# Reading the edits to a minibinder against a DUF3467 protein

The target is a DUF3467 domain-containing protein from the Patescibacteria group.

Target sequence: MADKPKEIKVNPNTVVGTNYAQLVGVSVTDMDVTLEFVFINPRNNSEGVVVSRVTLPKDVALSLAEKINSTIQIHDKKTTKKI

Starting binder sequence: SERLRRRRLPEGSTYDMAFVDIENRTVYQVKVRLEGGRLHATFPPNSGFSPAEERELRARIEALPGDATAQQLAAVALRALLEVRREELARRRQ

Here is the predicted structure of the unmutated complex.
């Protein structure tokens, strides 16, 4: 454990070359929800970039979650899967 | 003005964080509560972290001053998760 590198670099100012995030952070307070989308550099797994951070009122975040679920269900109606 | 937008958590408040590792289909969770001017981290039964990882993240969170912002808490948790993810990927190569 002590022999492994302990330092992790996070570069919030750089978008590195992809449409895809490997991590999504969801943080909830009494007032709001913050979503953070993180791209991890495939050439250096110690480096991650927050490519987008959005804070929403809770009711808006709930509506977004409901809409995501319903839209997926409509798309998947040909291939039935349980929610 | 920037500092006015970064308010500390109210006493007795909670801050629930979840991180979804899309590639590994794993969810990591931690809850932080401000009590008595000090931050306390707790973890649900299937937090995604090992017991050792929970101890390390708890230590990092609880070392922050009680006026740490939600954004500072998220940054600490994210950094710890990147370390966890790196070690998991290294383990899979072997």
């Amino acid at each position: 454990m002590a022999d492994k590198p302990k330092e992790i670099k996070v570069n919030p100012n750089t978008v590195v070359g992809t449409n895809y995030a490997q991590l999504v952070g969801v943080s909830v307070t009494d007032m709001d929800v913050t979503l953070e989308f993180v791209f991890i550099n495939p050439r250096n797994n110690s480096e991650g970039v927050v490519v987008s951070r959005v804070t929403l009122p809770k009711d808006v975040a709930l509506s977004l979650a409901e809409k995501i679920n319903s839209t997926i269900q409509i798309h998947d109606k040909k291939t039935t899967k349980k929610i | 003005s920037e500092r006015l937008r970064r308010r500390r958590l109210p006493e007795g408040s909670t801050y629930d964080m979840a991180f979804v590792d899309i590639e590994n289909r794993t969810v990591y969770q931690v809850k932080v509560r401000l009590e008595g001017g000090r931050l306390h981290a707790t973890f649900p039964p299937n937090s995604g972290f090992s017991p050792a990882e929970e101890r390390e993240l708890r230590a990092r969170i609880e070392a922050l001053p009680g006026d740490a912002t939600a954004q500072q808490l998220a940054a600490v948790a994210l950094r710890a998760l990147l370390e966890v993810r790196r070690e998991e990927l290294a383990r899979r190569r072997q």

All structures and binding effects described here are computed predictions, not measurements.

Mutant 1. In the starting binder, our first parent, Gln71Arg + Leu78Asp is predicted to reduce binding. Both positions lie on helix 3, where Leu78 rests against the target's Leu23 and Val38, and Gln71 grazes the target's Arg53. The mutant cannot be placed reliably on the target, so its contacts are unknown. A likely cost is the charged aspartate, which would have to give up water to face a hydrophobic patch, but the two edits are not tested apart. The parent stays.

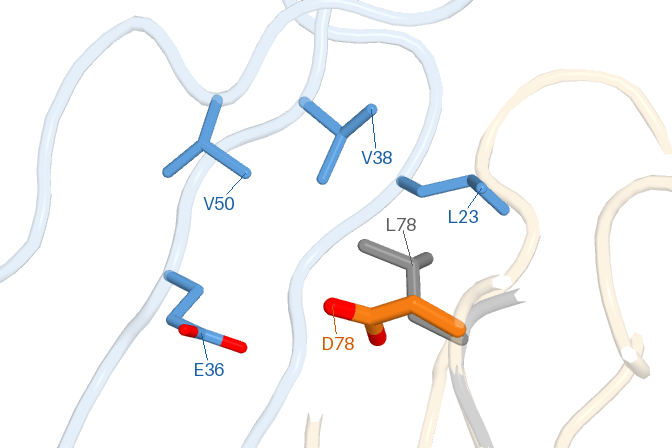
Leu78Asp, laid onto the parent's pose, with the old side chain gray, the new one orange, and target residues Leu23, Glu36, Val38 and Val50 blue. Each close-up shows one of several predicted models, with close polar atoms joined by dashes; the discussion ignores those that don't recur across predictions.

Mutant 2. The Ala74Arg form of the binder is predicted to grip the target more tightly. From helix 3, alanine scarcely reaches the target's Ser27 and Glu36. Arginine lies against the serine and forms a salt bridge with the glutamate. Its reach and positive charge apparently outweigh two drawbacks: the like charge of target Arg53 is close by, and binder Tyr15 loses its hydrogen bond to target Ser27. This mutant becomes the parent.

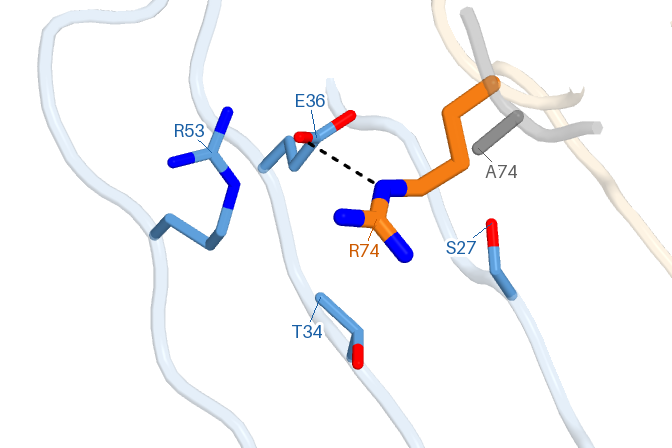
Ala74Arg with target residues Ser27, Thr34, Glu36 and Arg53.

Mutant 3. With Leu81Val + Arg86Ala, affinity for the target is expected to increase. Both edits shorten side chains on helix 3. Leu81 sits against target Leu23, which valine only brushes. Arg86 touches and hydrogen-bonds to target Ser46, whereas alanine gives up that bond and nestles against the target's Asn45 and Ser46. Smaller side chains may let the helix settle more comfortably, but the contacts do not clearly explain the gain, and neither edit can take the credit alone. Both are carried forward.

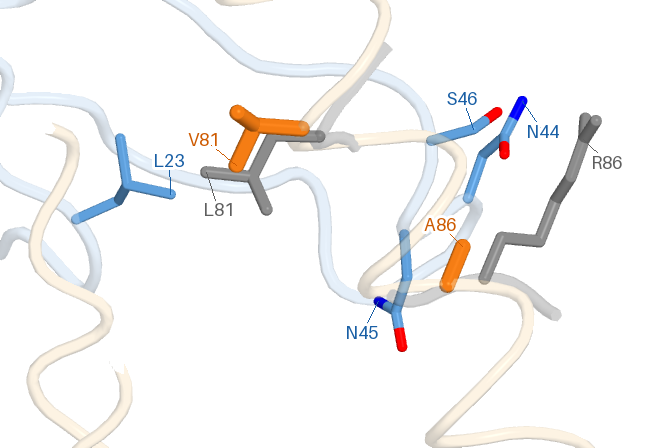
Arg86Ala and Leu81Val with target residues Leu23, Asn44, Asn45 and Ser46.

Mutant 4. Compared with the parent, the binder carrying Val20Ser + Glu23Asp shows a loss of predicted affinity. On strand 1, serine keeps valine's backbone hydrogen bond with target Val24. In the following loop, the shorter aspartate still meets target Gln22 but lacks glutamate's hydrogen bond to target Tyr20. Nearby, binder Ile22 loses contact with target Val24, while binder Asp21 gains contact with target Leu23. The lost contacts could explain the result, as could serine's weaker preference for a strand. Neither edit is kept.

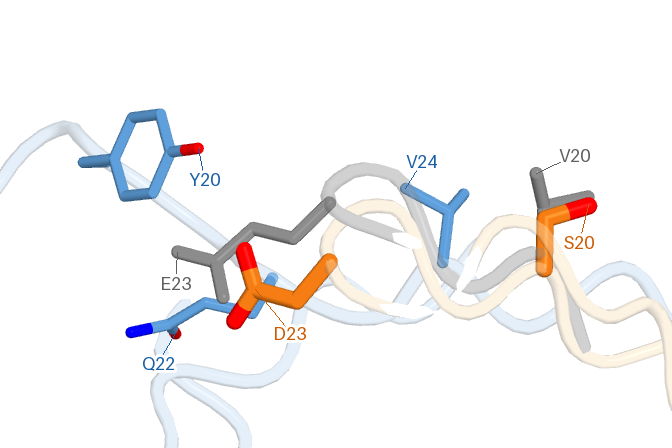
Val20Ser and Glu23Asp with target residues Tyr20, Gln22 and Val24.

Mutant 5. Arg74Val + Ala86Tyr is computed to be strongly unfavorable for binding. Arg74 lies along the target's Ser27 and Thr34 and pairs with its Glu36. Valine, short and uncharged, only skims the serine and glutamate. Tyr86 meets the same target residues as alanine, Asn45 and Ser46, but binder Leu82 loses its contact with that serine. Given mutant 2, removing the salt bridge probably accounts for part of this large drop, and the bulky tyrosine may add to it. The parent is unchanged.

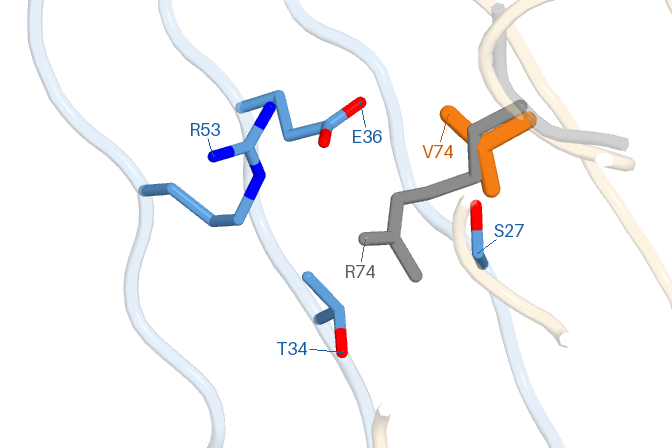
Arg74Val with target residues Ser27, Thr34, Glu36 and Arg53.

Mutant 6. As a result of Asp16Ser + Met17Leu, predicted affinity is neither gained nor lost to any clear degree. Both positions are on strand 1. Residue 16 hydrogen-bonds to target Val28 through backbone atoms, which serine supplies just as aspartate does. Leucine takes over methionine's contact with target Ser27, one nonpolar side chain standing in for another of similar size. The preserved contacts fit the level outcome, and we keep the parent.

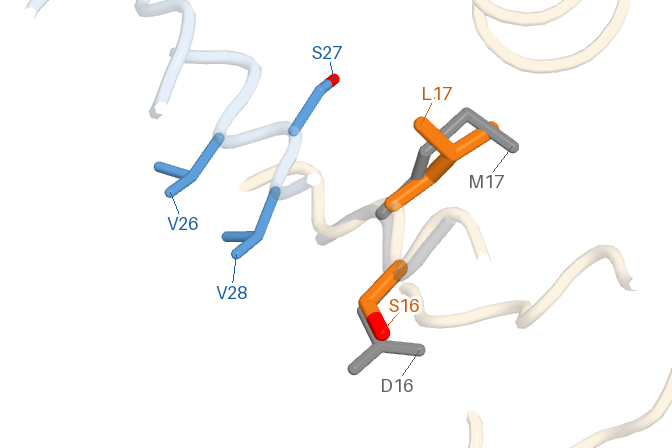
Asp16Ser and Met17Leu with target residues Val26, Ser27 and Val28.

Mutant 7. In this binder, Tyr15Met + Asp16Thr boosts predicted binding. On strand 1, Tyr15 lies across the target's Ser27, Val28 and Thr29, and methionine retains the serine and threonine contacts. Thr16 preserves the backbone hydrogen bond with target Val28. No new contact accounts for the gain. Flexible methionine may fit better than a ring whose hydrogen bond disappeared in mutant 2, or β-branched threonine may steady the strand. Both edits pass into the new parent.

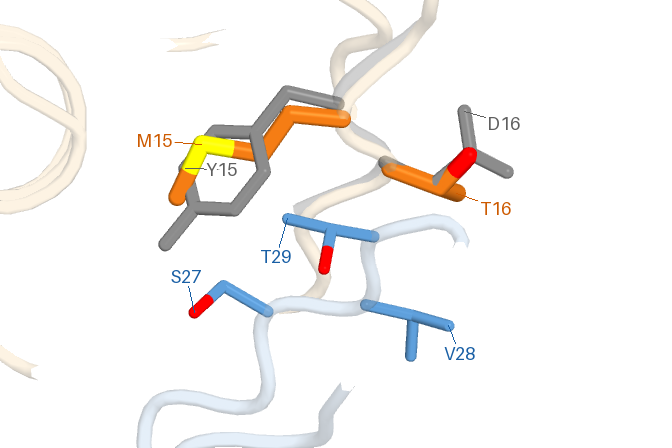
Tyr15Met and Asp16Thr with target residues Ser27, Val28 and Thr29.

Mutant 8. The Thr16Asp + Leu89Ile form is modelled to grip the target about as tightly as the parent. The restored aspartate makes the same backbone bond with target Val28, and on helix 3 isoleucine replaces leucine against target Asn45. Undoing the edit at position 16 seems to cost little, which points toward Met15 as the useful change in mutant 7, unless Ile89 is masking a loss. The parent retains Thr16 and Leu89.

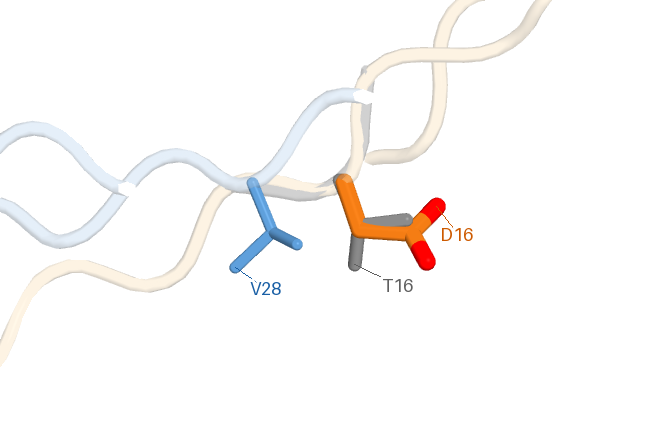
Thr16Asp with target residue Val28.

Mutant 9. With Leu9Phe + Arg93Asn, affinity is expected to stay roughly where it is. Leu9, in a binder loop, has only a glancing contact with target Thr29, as does Arg93, on helix 3, with target Asn45. Neither replacement touches the target consistently. Such marginal contacts presumably contribute little, so little is lost when they go. The edits are not adopted.

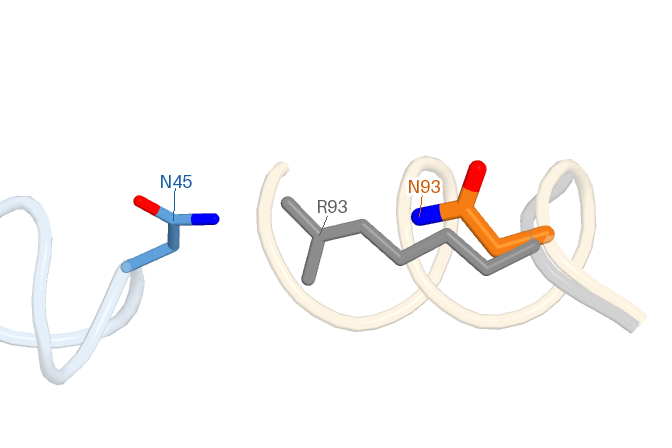
Arg93Asn with target residue Asn45.

Mutant 10. Relative to the parent, the binder carrying Arg74Gly + Leu82Phe shows a large loss of computed affinity. Glycine gives up all of arginine's contacts, including the salt bridge to target Glu36, and it also tends to destabilize helices. Further along helix 3, Leu82 touches the target's Ile40 and Ser46, whereas phenylalanine touches its Val38, Ile40 and Gly48. Binder Met15 also comes away from target Ser27, and binder Ala86 from target Ser46. Losing Arg74 is the likeliest cause, leaving the effect of Phe82 alone unknown. The parent stands.

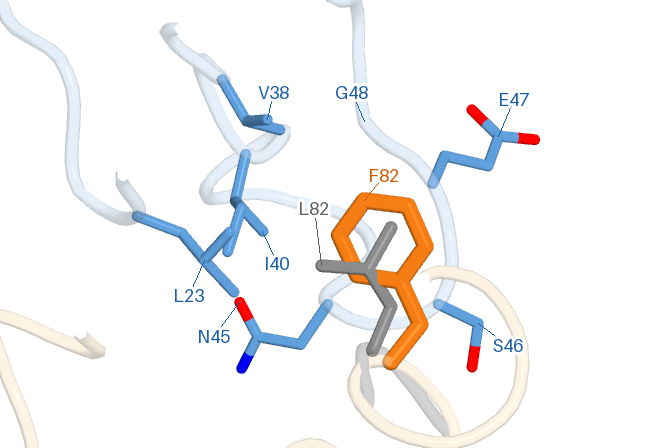
Leu82Phe with target residues including Val38, Ile40, Ser46 and Gly48.

Mutant 11. Arg7Leu + Arg74His is predicted to be unfavorable for binding. In a binder loop, Arg7 just reaches target Met31, and leucine makes no lasting contact. His74 still meets the target's Ser27 and Glu36, but it offers a hydrogen bond in place of the salt bridge and no longer touches target Thr34. Binder Met15 again leaves target Ser27. Histidine is shorter than arginine and mostly neutral, so it may be a partial substitute, consistent with a milder drop than in the mutants containing Val74 or Gly74. We keep both arginines.

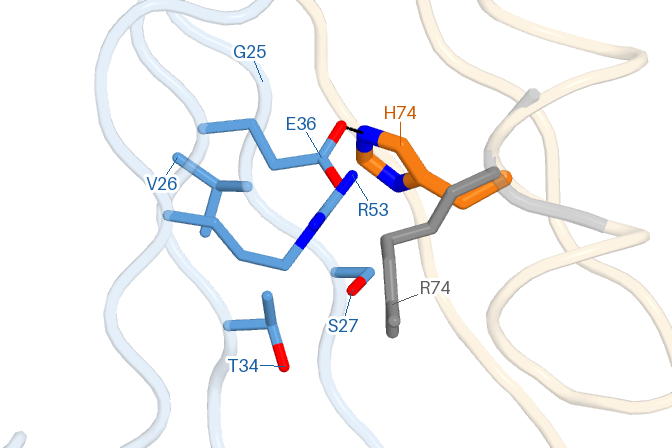
Arg74His with target residues including Ser27, Thr34, Glu36 and Arg53.

Mutant 12. As a result of Leu9Tyr + Phe19Met, some predicted affinity is lost. Tyrosine drops the faint contact between binder Leu9 and target Thr29, as phenylalanine does without apparent harm in mutant 9. Suspicion therefore falls on position 19, in strand 1. The Phe19 ring covers the target's Leu23 and Gly25, while methionine only skims target residues 23 to 25. Glycine has no side chain and leaves the backbone exposed, a surface that a broad, flat ring probably covers better. The parent stays.

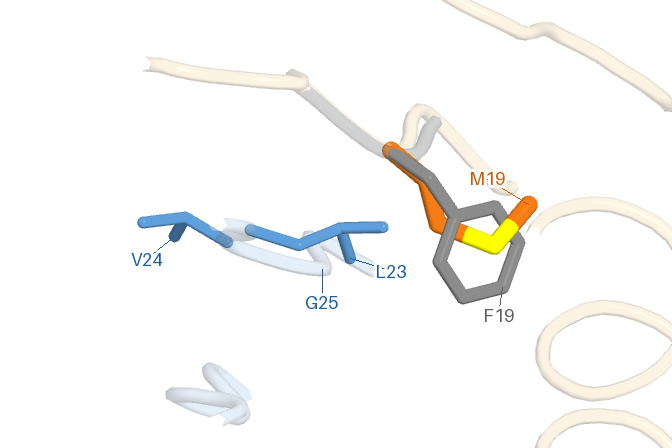
Phe19Met with target residues Leu23, Val24 and Gly25.

Mutant 13. In this binder, Leu89Ile does not appreciably alter predicted binding. Either isomer rests against target Asn45 from the far end of helix 3, so the position of the branch seems unimportant. This single edit also helps us read mutant 8: Ile89 is unlikely to be hiding a cost of Thr16Asp, which strengthens the case for Met15. Leu89 remains in the parent.

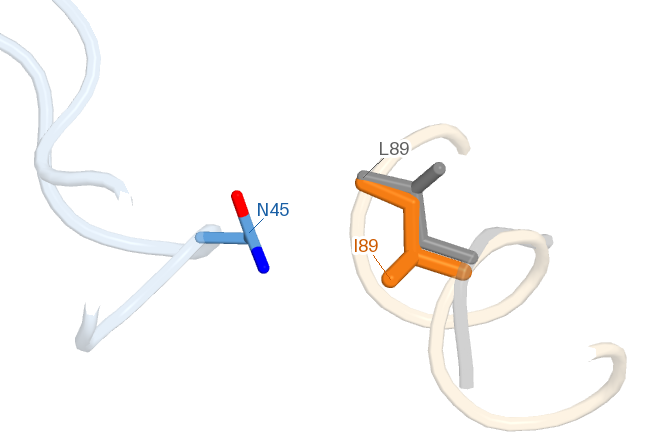
Leu89Ile with target residue Asn45.

Mutant 14. The Asp21Thr + Gln71Trp form is expected to grip the target less tightly. On strand 1, Asp21 lightly touches target Gln22, and threonine adds an equally light touch on target Leu23. On helix 3, tryptophan leans on target Arg53, which glutamine only grazes, and binder Leu78 gains contact with target Leu23. However, binder Ile22 separates from target Val24, and binder Glu23 from target Gln22. These loop contacts may be worth more than those gained, though we cannot tell which edit is responsible. Both are set aside.

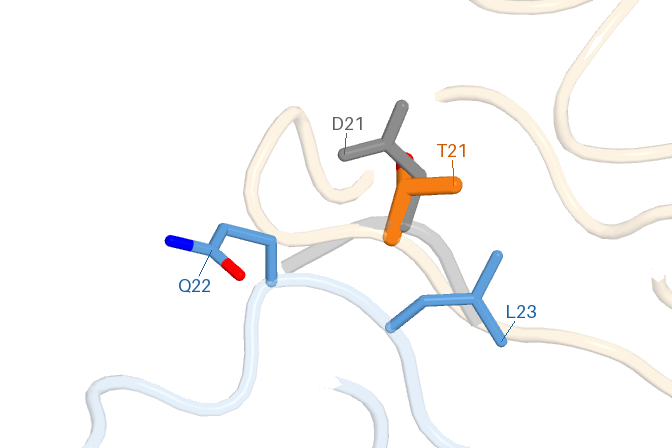
Asp21Thr with target residues Gln22 and Leu23.

Mutant 15. With Ile22Val + Val81Met, affinity is predicted to decrease. In the binder loop, Val22 keeps both the backbone hydrogen bond and the contact with target Gln22 but, one carbon smaller, no longer reaches target Val24. Met81 presses on target Leu23, which Val81 hardly meets, and binder Leu78 joins it there. As in mutants 4 and 14, a poorer result accompanies the loss of contact between binder residue 22 and target Val24, suggesting that this hydrophobic contact matters. A larger residue at 81 could also contribute. The parent is retained.

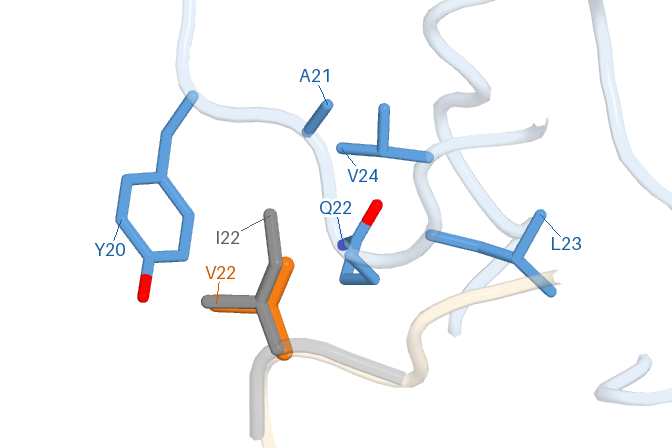
Ile22Val with target residues Tyr20, Ala21, Gln22, Leu23 and Val24.

Mutant 16. Compared with the parent, the binder carrying Met17Arg shows a loss of modelled affinity. From strand 1, arginine keeps methionine's contact with target Ser27 and adds a salt bridge to target Glu36. Binder Val81 gains contact with target Leu23, but binder Met15 and Leu82 lose theirs with target Ser27 and Ser46, respectively. Target Glu36 already has a partner in binder Arg74, itself near target Arg53, so another long, positive side chain may crowd the site and add repulsion. A new salt bridge need not be a net gain, and Met17 stays.

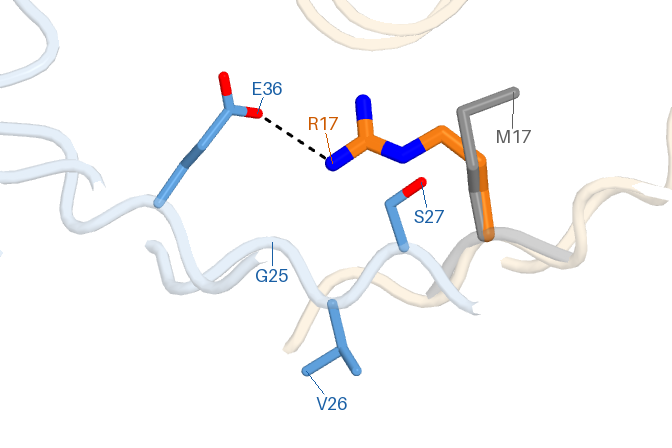
Met17Arg with target residues Gly25, Val26, Ser27 and Glu36.

Mutant 17. Val20Ile has essentially no computed effect on binding. Both residues make the backbone hydrogen bond from strand 1 to target Val24. Both are also hydrophobic, β-branched and well suited to a strand, and isoleucine's extra carbon finds no new target contact. The parent keeps Val20.

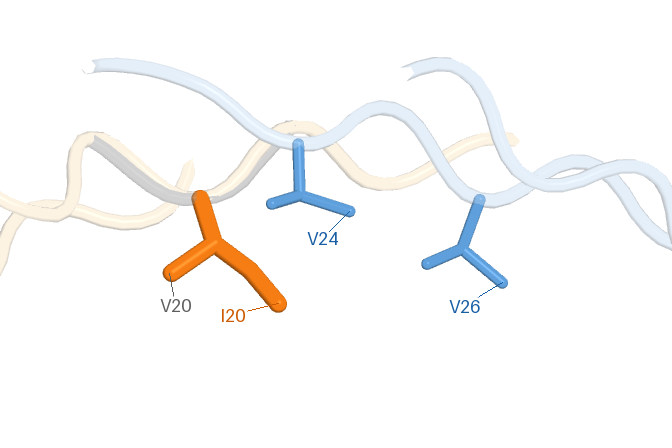
Val20Ile with target residues Val24 and Val26.

The best design overall is mutant 7, which carries Tyr15Met + Asp16Thr + Ala74Arg + Leu81Val + Arg86Ala relative to the start. It is predicted to bind far better than the starting binder, and its interface is modelled with confidence.

Final binder sequence: SERLRRRRLPEGSTMTMAFVDIENRTVYQVKVRLEGGRLHATFPPNSGFSPAEERELRARIEALPGDATAQQLRAVALRAVLEVRAEELARRRQ

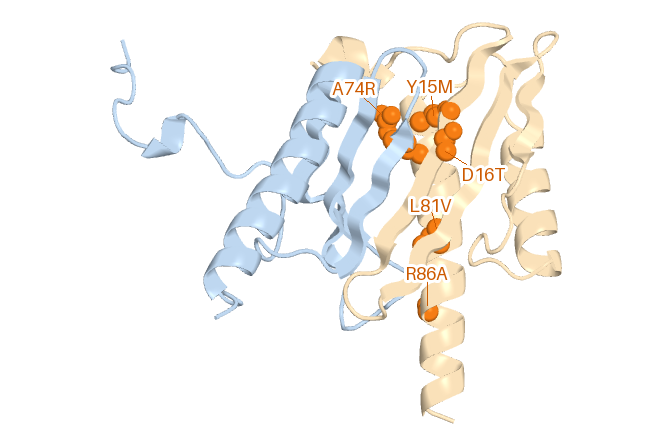
The whole final complex, with the target pale blue, the binder pale orange, and the side chains that differ from the start shown as orange spheres.

What does this target want from a binder? The predictions favor a strand that pairs with the target's own, with backbone hydrogen bonds from binder residues 16, 18, 20 and 22 to target Val28, Val26, Val24 and Gln22, respectively. Binder position 16 accepts aspartate, serine or threonine, and position 20 accepts valine or isoleucine. Methionine appears to suit 15, and methionine or leucine 17. Paired edits suggest keeping an aromatic ring at 19, over target Leu23 and Gly25, and an isoleucine at 22 that reaches target Val24.

On the binder's helix 3, the clearest predicted preference is for arginine at 74, whose length and charge let it pair with target Glu36. Leucines at 78 and 82 cover the hydrophobic surface around target Val38 and Ile40, and the small Val81 and Ala86 are favored as a pair. The predictions argue against shortening or neutralizing binder residue 74 and against adding another arginine at 17. Less directly, they also disfavor a negative charge at 78 and edits that gain contacts on the helix while loosening the loop at 22 and 23.